# Substitutions in a nanobody directed at a bacterial cytotoxin

The surface that the nanobody covers on its target, a bacterial cytotoxin, comprises the N-terminal segment, including a short strand, and the adjoining helices. It mixes charged, polar and aliphatic side chains. All structures and binding effects described here are computed, and none is measured.

Target sequence: MSILRLKMSDETADLIRSLHPDIKRKIKAALQTVLSDPLSGKALKDELEGLQSFKVGKFRVIYKTTKDKGVIEVVTIGPRKTIYEETFRLLKRGKL

Starting nanobody (VHH): EVQLVESGGGLVQAGGSLRLSCVASGITFGRFFAAWYRQPPGNERDWVATILIDFTFYADSVKGRFTVSRDNAKNTLYLQMNSLEPEDTATYYCWDNNNGIWGQGTLVTVSS

A model of the two together, with the target as the first chain:
């Protein structure tokens, strides 16, 4: 892969920056795994089809990969309890 | 007017070191996400290193030899390159994720 791109909103980046150092280290490891193997996350179903979820303790990293393999877009990151509702909200607003 | 300007390239012997700088003008670097790429002669542009928030990520070929860093006060992205090898010969580009722009590049030539 000659060019690897990671896309992320400023809001998502701010969220990661504010996390406790312990979870930030785990998020870093998760992003490294996803960048090396974009298919490593769990494929989501139904209204969220096309997105993947990578587990990081009680948090989830929601992302998608283009078919040309050049871009991984981190859609959102958040606690398991709320992440799918938030992702669905973003989808309904056309932000996905 | 928005641009990224790389500097610090040049000719260096194998085993040597260089420090590249990339200064943004007309914009602030995306607060959290910037990267270095390189294009070897006759080849595609390859990813080298990324700084994301306070995380750093490196291509396998440069791990342990290159260090990416950022000085937000100077609006500058750096790449410290140590233990240079002839295979590191390339034009090096910085990239700002937030604005989706590239610099013009700085040439690094590593001689054996």
């Amino acid at each position: 892969m000659s060019i690897l791109r990671l896309k992320m909103s400023d809001e998502t980046a701010d969220l990661i920056r504010s996390l406790h150092p312990d979870i930030k280290r785990k998020i870093k490891a998760a992003l490294q795994t996803v960048l090396s193997d974009p298919l490593s996350g769990k494929a989501l179903k139904d209204e969220l089809e096309g997105l993947q979820s990578f587990k990081v303790g009680k948090f989830r990293v929601i992302y998608k990969t283009t078919k040309d393999k050049g871009v991984i877009e981190v859609v959102t990151i958040g606690p398991r309890k709320t992440i799918y509702e938030e992702t669905f909200r973003l989808l309904k607003r056309g932000k996905l | 007017e928005v641009q990224l300007v790389e500097s610090g390239g040049g000719l260096v012997q194998a085993g040597g070191s260089l420090r590249l700088s990339c200064v943004a003008s007309g914009i602030t670097f995306g607060r959290f996400f910037a990267a270095w790429y390189r294009q070897p002669p006759g080849n595609e542009r390859d990813w080298v290193a990324t700084i994301l928030i306070d995380f750093t990520f490196y291509a396998d070929s440069v791990k342990g030899r290159f260090t990416v860093s950022r000085d937000n006060a100077k609006n500058t992205l750096y790449l410290q390159m140590n233990s240079l090898e002839p295979e590191d010969t390339a034009t090096y580009y910085c990239w700002d994720n937030n604005n989706g722009i590239w610099g013009q590049g700085t040439l690094v030539t590593v001689s054996s």

Numbering is sequential along each chain and follows no antibody scheme. Target residues are labelled as such, and all others belong to the binder. Each candidate is made from, and compared with, the running best, initially the starting nanobody.

## The three binding loops

Candidate 1 carries F32D/F55L/N97S, one substitution in each complementarity-determining region (CDR). The starting nanobody cannot be placed reliably on the target, so its residues have no assignable contacts. The predicted effect is negative. The candidate's placement is also uncertain, leaving no structural explanation.

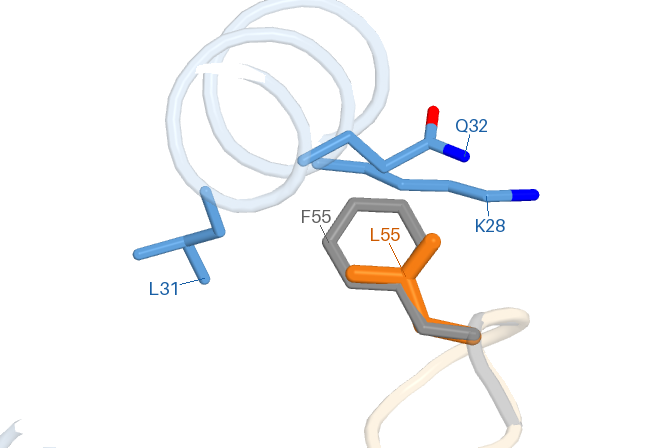
F55L near target K28, L31 and Q32, with the old binder overlaid on the new pose (old side chain gray, new orange, target residues blue). Each close-up shows one of several predicted models, with close polar atoms joined by dashes; the description keeps to bonds found in a majority of the models.

Candidate 2 shrinks two hydrophobic CDR2 residues through I53V/F57L. Predicted binding is weaker, and no dependable binding mode emerges to show why.

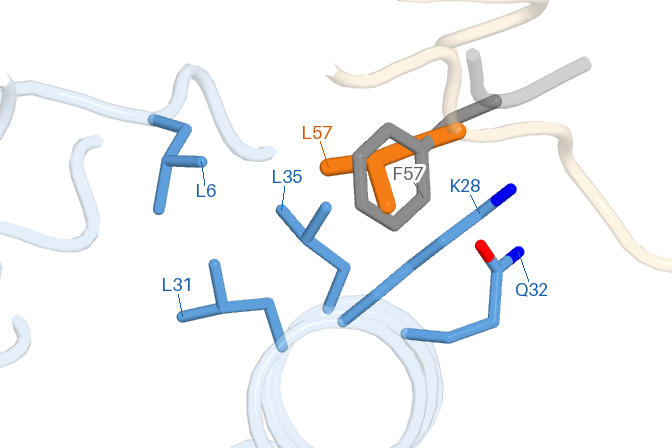
F57L with target L6, K28, L31, Q32 and L35.

In candidate 3, L52R/F55S/T56I gives CDR2 a positive charge, removes a ring and replaces threonine with an aliphatic residue. It is inferior by the score, with its orientation unresolved.

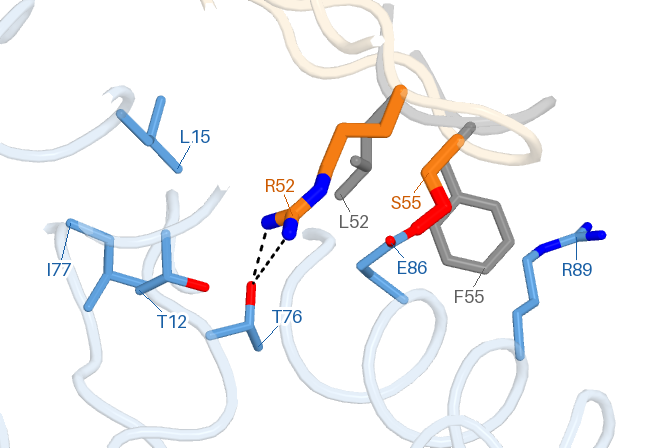
F55S and L52R near target T12, L15, I77 and E86, with the old binder overlaid on the new pose.

Candidate 4, R31N/N97W, removes a charge from CDR1 and adds a large ring to CDR3. The pair is expected to reduce affinity. Contacts again cannot be assigned.

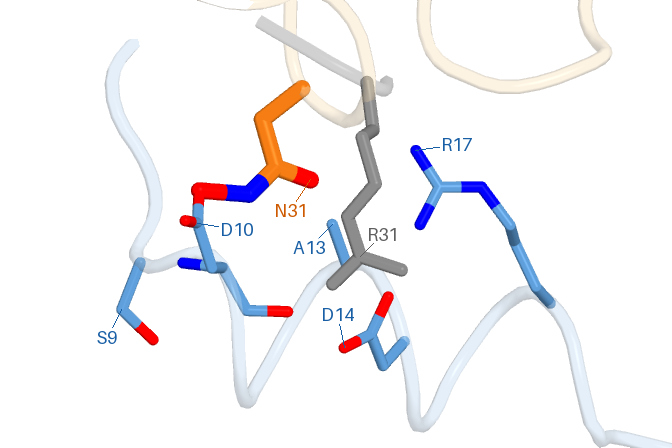
R31N with target D10, A13, D14 and R17.

Candidate 5, T56E/F57L/G100D, introduces two acidic residues and a leucine. Predicted binding is stronger, and it becomes the running best. The complex now has a defined arrangement: E56 makes a backbone hydrogen bond to target K28, L57 rests against that lysine, and D100 forms a salt bridge with target R5. Charge pairing plausibly helps anchor CDR3 to the strand, although no substitution is tested alone.

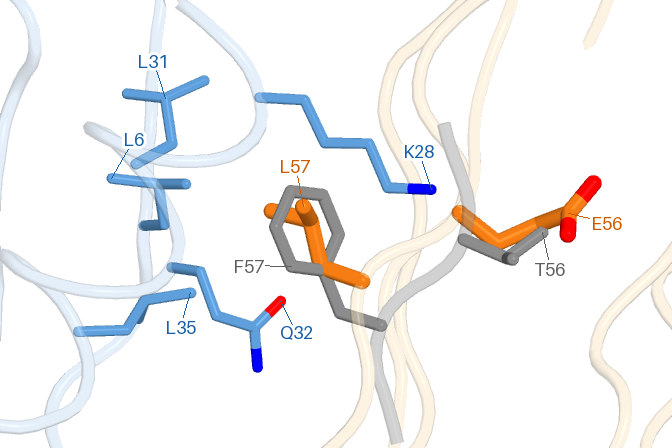
F57L and T56E with target K28, L31, Q32 and L35.

## CDR1 and CDR2 along the strand and helices

Candidate 6 adds F33I/I53V. F33 lies against target L6, K7 and M8, and I53 against target A13 and R17. The predicted effect is positive, and both substitutions are carried forward. I33 touches only target M8, V53 keeps both partners, and F55 gains contact with target K24. Smaller hydrophobic side chains may let the loops settle more comfortably.

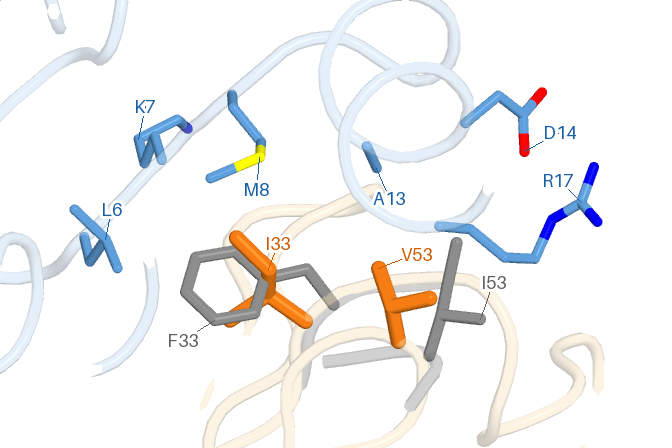
F33I and I53V with target L6, K7, M8, A13 and R17.

Candidate 7 is F32R/F55L/L57G. In the running best, F32 touches target D10, F55 meets target I16, K24 and K28, and L57 covers target K28, L31 and Q32. Predicted binding is much weaker. The nanobody loses its defined placement, perhaps partly because glycine leaves no side chain to pack against the helix.

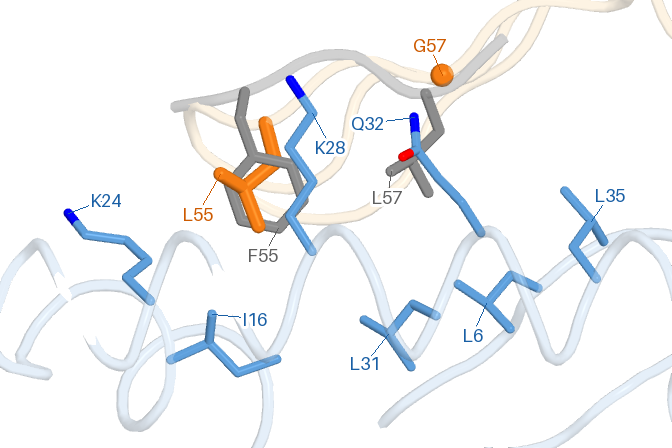
F55L and L57G with target I16, K24, K28, L31 and Q32.

Candidate 8 alters the same three contacts with F32Y/F55K/L57Y. By the score it is far inferior, and no reliable complex is obtained. K55 might be repelled by target K24 and K28, while each tyrosine brings a hydroxyl that needs water or a partner.

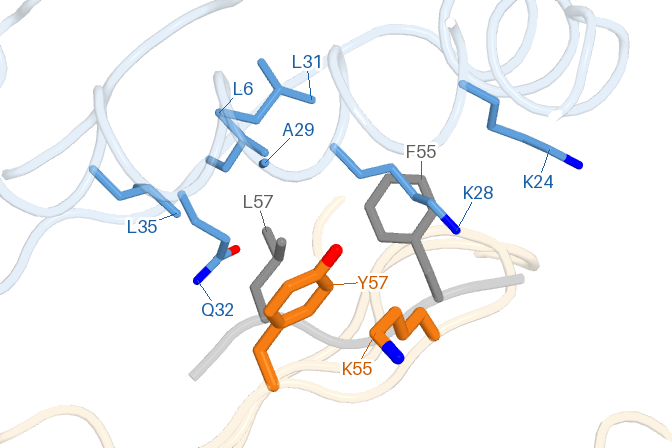
L57Y and F55K with target K24, K28, L31 and Q32.

Candidate 9 combines F55L/Y58L/N97S. F55 packs against target I16, K24 and K28, Y58 has a backbone hydrogen bond to target Q32, and N97 bonds to the backbone of target M8. The combination is expected to enhance affinity greatly and becomes the running best. L55 keeps both lysine contacts but leaves target I16, L58 preserves the backbone bond, and S97 bonds to the backbone of target L6. The shorter serine may fit the strand better, and leucine may suit the hydrocarbon stems of the lysines, but these contributions cannot be separated.

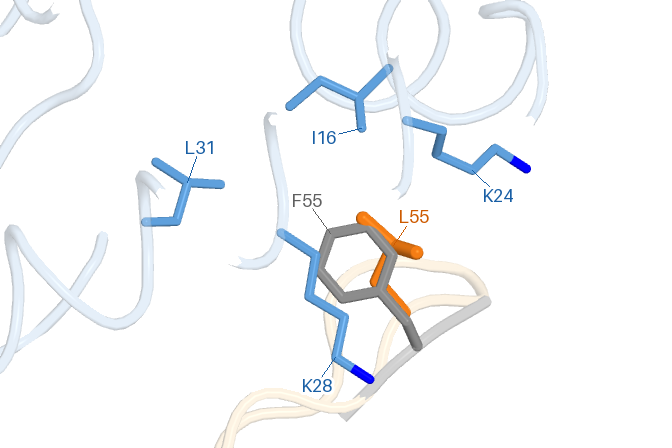
F55L with target I16, K24, K28 and L31.

## CDR2 and the helical lysines

Candidate 10 introduces three aromatic residues, L52W/D54W/E56Y. L52 touches target M8, D54 forms a salt bridge with target K24, and E56 has its backbone bond to target K28. The predicted effect is strongly negative. Placement becomes uncertain, possibly because of the added bulk and the loss of two acids beside a basic surface.

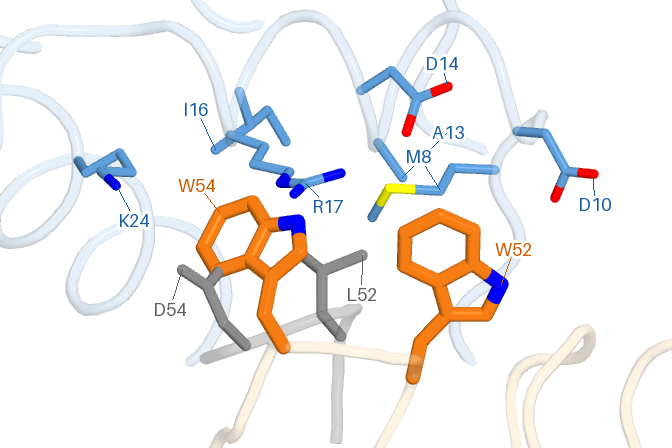
L52W and D54W with target M8, A13, R17 and K24.

Candidate 11 carries D54E/L57I/D100R. D54 pairs with target K24, L57 contacts target K28 and Q32, and D100 pairs with target R5 and K7. A large reduction in affinity is expected, and the new contacts cannot be determined. Charge reversal beside two basic residues is a likely contributor, though the conservative CDR2 substitutions may also matter.

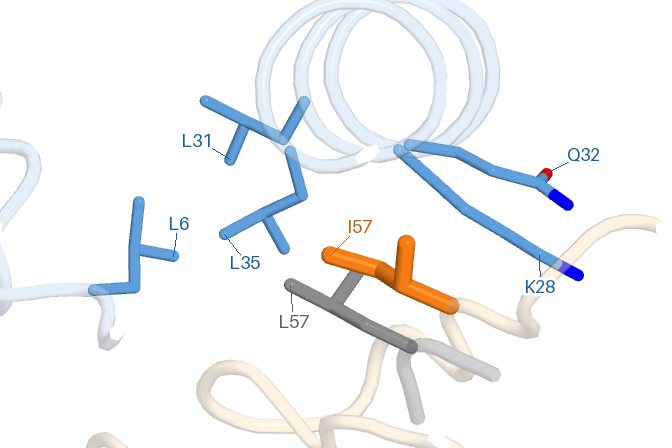
L57I with target L6, K28, L31, Q32 and L35.

In candidate 12, D54F/L57F/S97N replaces the acid facing target K24, the leucine on target K28 and Q32, and the serine bonded to target L6. It is far inferior by the score and has no settled orientation. Loss of the salt bridge is one possible cause.

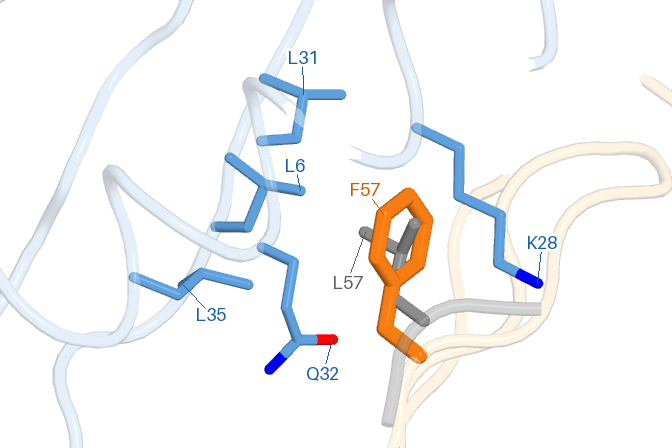
L57F beside target L6, K28, L31, Q32 and L35.

Candidate 13, D54L/L57S, changes the same two helix contacts while keeping S97. Predicted binding is again much weaker, without a trustworthy model of the complex. The pair probably sacrifices both charge pairing and hydrophobic packing.

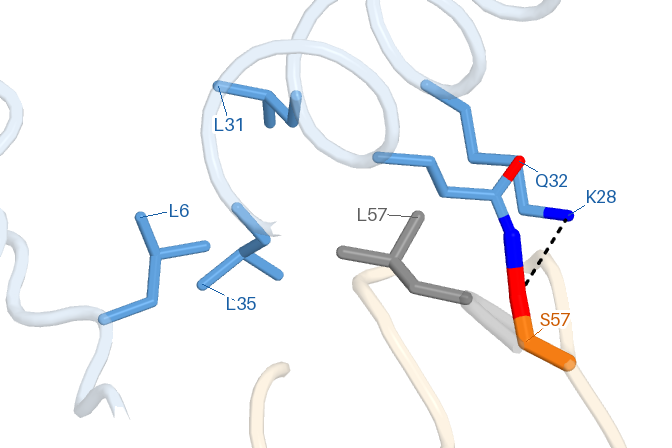
L57S with target K28, L31, Q32 and L35.

Candidate 14 is F29I/L55M/L58Y. F29 has no persistent target contact, L55 lies on target K24 and K28, and L58 makes the backbone bond to target Q32. The predicted effect is negative. I29 remains unengaged, M55 adds target I16 to the lysine contacts, and Y58 keeps the bond, so the contacts do not explain the decline.

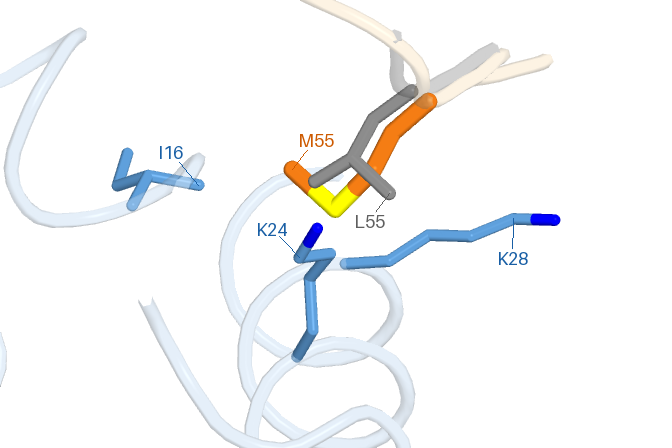
L55M with target I16, K24 and K28.

## CDR3 at the strand and CDR2 at the helices

Candidate 15 carries E56Y/W95Q. E56 makes the backbone bond to target K28, while W95 lies against target R5 and K7. This pair is expected to reduce affinity sharply. Y56 retains the bond, but Q95 only grazes target R5. Y37 and W102 stop packing against that arginine, and D100 loses its salt bridge to target K7. Target R5 does gain a backbone bond with S97 and packing from D100. The pattern suggests that the broad tryptophan ring organizes neighboring contacts.

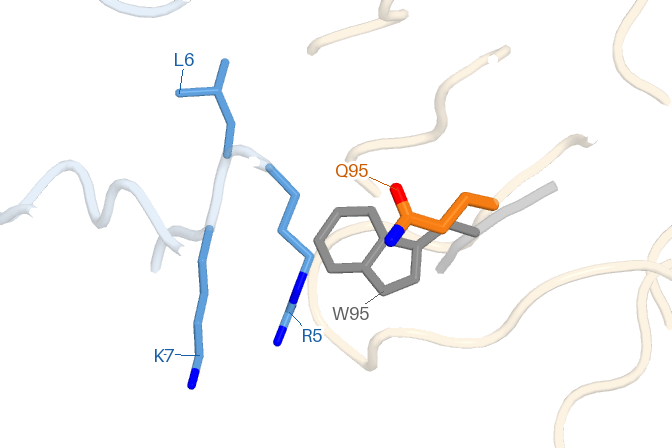
W95Q with target R5, L6 and K7.

Candidate 16 is I33N/L55F/S97N. I33 touches target K7 and M8, L55 touches target K24 and K28, and S97 bonds to the backbone of target L6. Predicted binding is far weaker. N33 takes over that hydrogen bond, N97 rests on target K7, and F55 exchanges target K24 for target I16, which V53 also reaches. Lost hydrophobic packing at position 33 may compound the reversal of two substitutions from candidate 9.

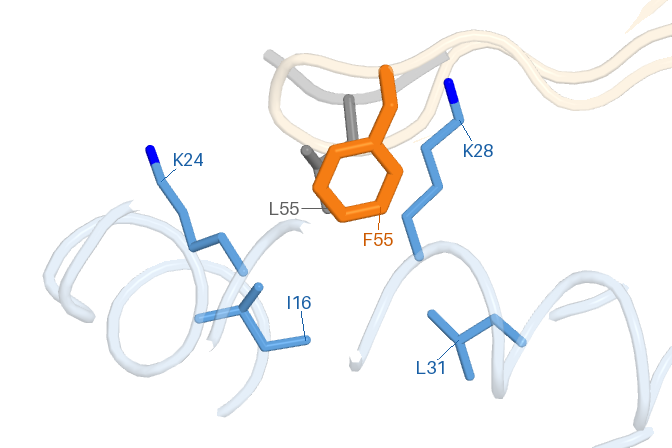
L55F with target I16, K24, K28 and L31.

Candidate 17, D54Y/W95E, replaces the acid paired with target K24 and the ring on target R5 and K7. The predicted effect is strongly negative, and the binding mode becomes indeterminate. An acid near the basic strand apparently cannot make up for losing both the ring and the helical salt bridge.

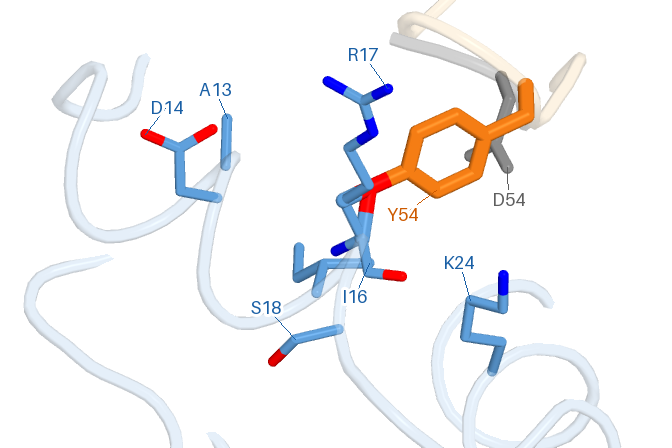
D54Y with target I16, R17 and K24.

Candidate 18 applies L57F/W95G to the leucine on target K28 and Q32 and the tryptophan on target R5 and K7. It is inferior by the score. F57 extends its packing to target L31 and L35, whereas G95 makes no lasting contact. D100 loses its bridge to target K7, and W102 leaves target R5. That arginine gains a backbone bond with S97 and packing from D100, and N98 bonds to the backbone of target M8. These gains may partly offset the missing tryptophan.

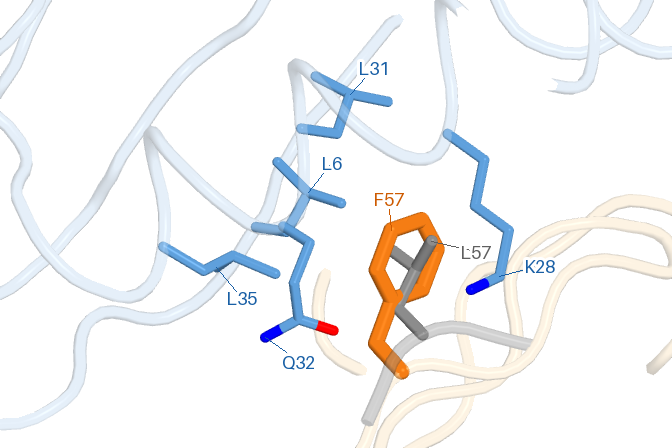
L57F with target L6, K28, L31, Q32 and L35.

## The whole interface

Candidate 9 is the overall best, with much stronger predicted binding than the starting nanobody. It carries F33I/I53V/F55L/T56E/F57L/Y58L/N97S/G100D.

Final sequence: EVQLVESGGGLVQAGGSLRLSCVASGITFGRFIAAWYRQPPGNERDWVATILVDLELLADSVKGRFTVSRDNAKNTLYLQMNSLEPEDTATYYCWDSNNDIWGQGTLVTVSS

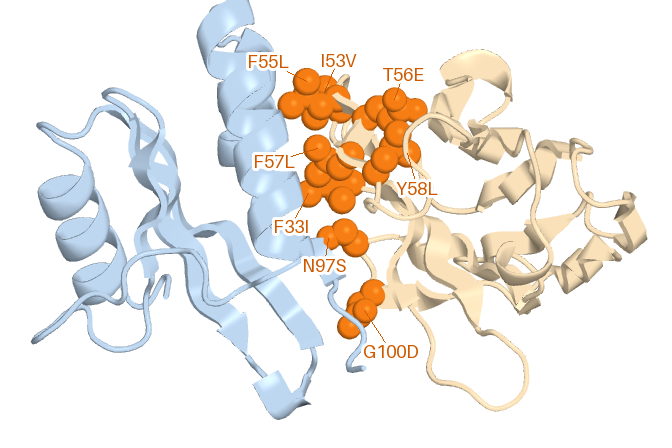
The final complex, with the target pale blue, the binder pale orange and side chains that differ from the start as orange spheres.

At the strand, the predictions favor a large aromatic residue and an acid, W95 and D100, against target R5 and K7. They also favor a small hydrogen-bonding residue, S97, at the backbone of target L6, and aliphatic I33 and L52 on target M8. Framework residues Y37, E44, R45 and W102 cover the target's N-terminal segment, and W47 meets target L35, although none of these is varied.

At the helices, the favored arrangement pairs D54 with target K24 and R31 with target D14, despite the nearby like charge of target R17. F32 rests on target D10. Compact hydrophobic residues supply further packing: V53 on target A13 and R17, and L55 and L57 along target K24, K28 and Q32. Positions 56 and 58 contribute backbone hydrogen bonds that survive some side-chain changes.

The predictions disfavor combinations that remove D54 or W95, put a positive charge at 55 or 100, make 33 polar, or cut 57 down to glycine or serine. Because every candidate changes several residues, these preferences for individual positions remain inferences.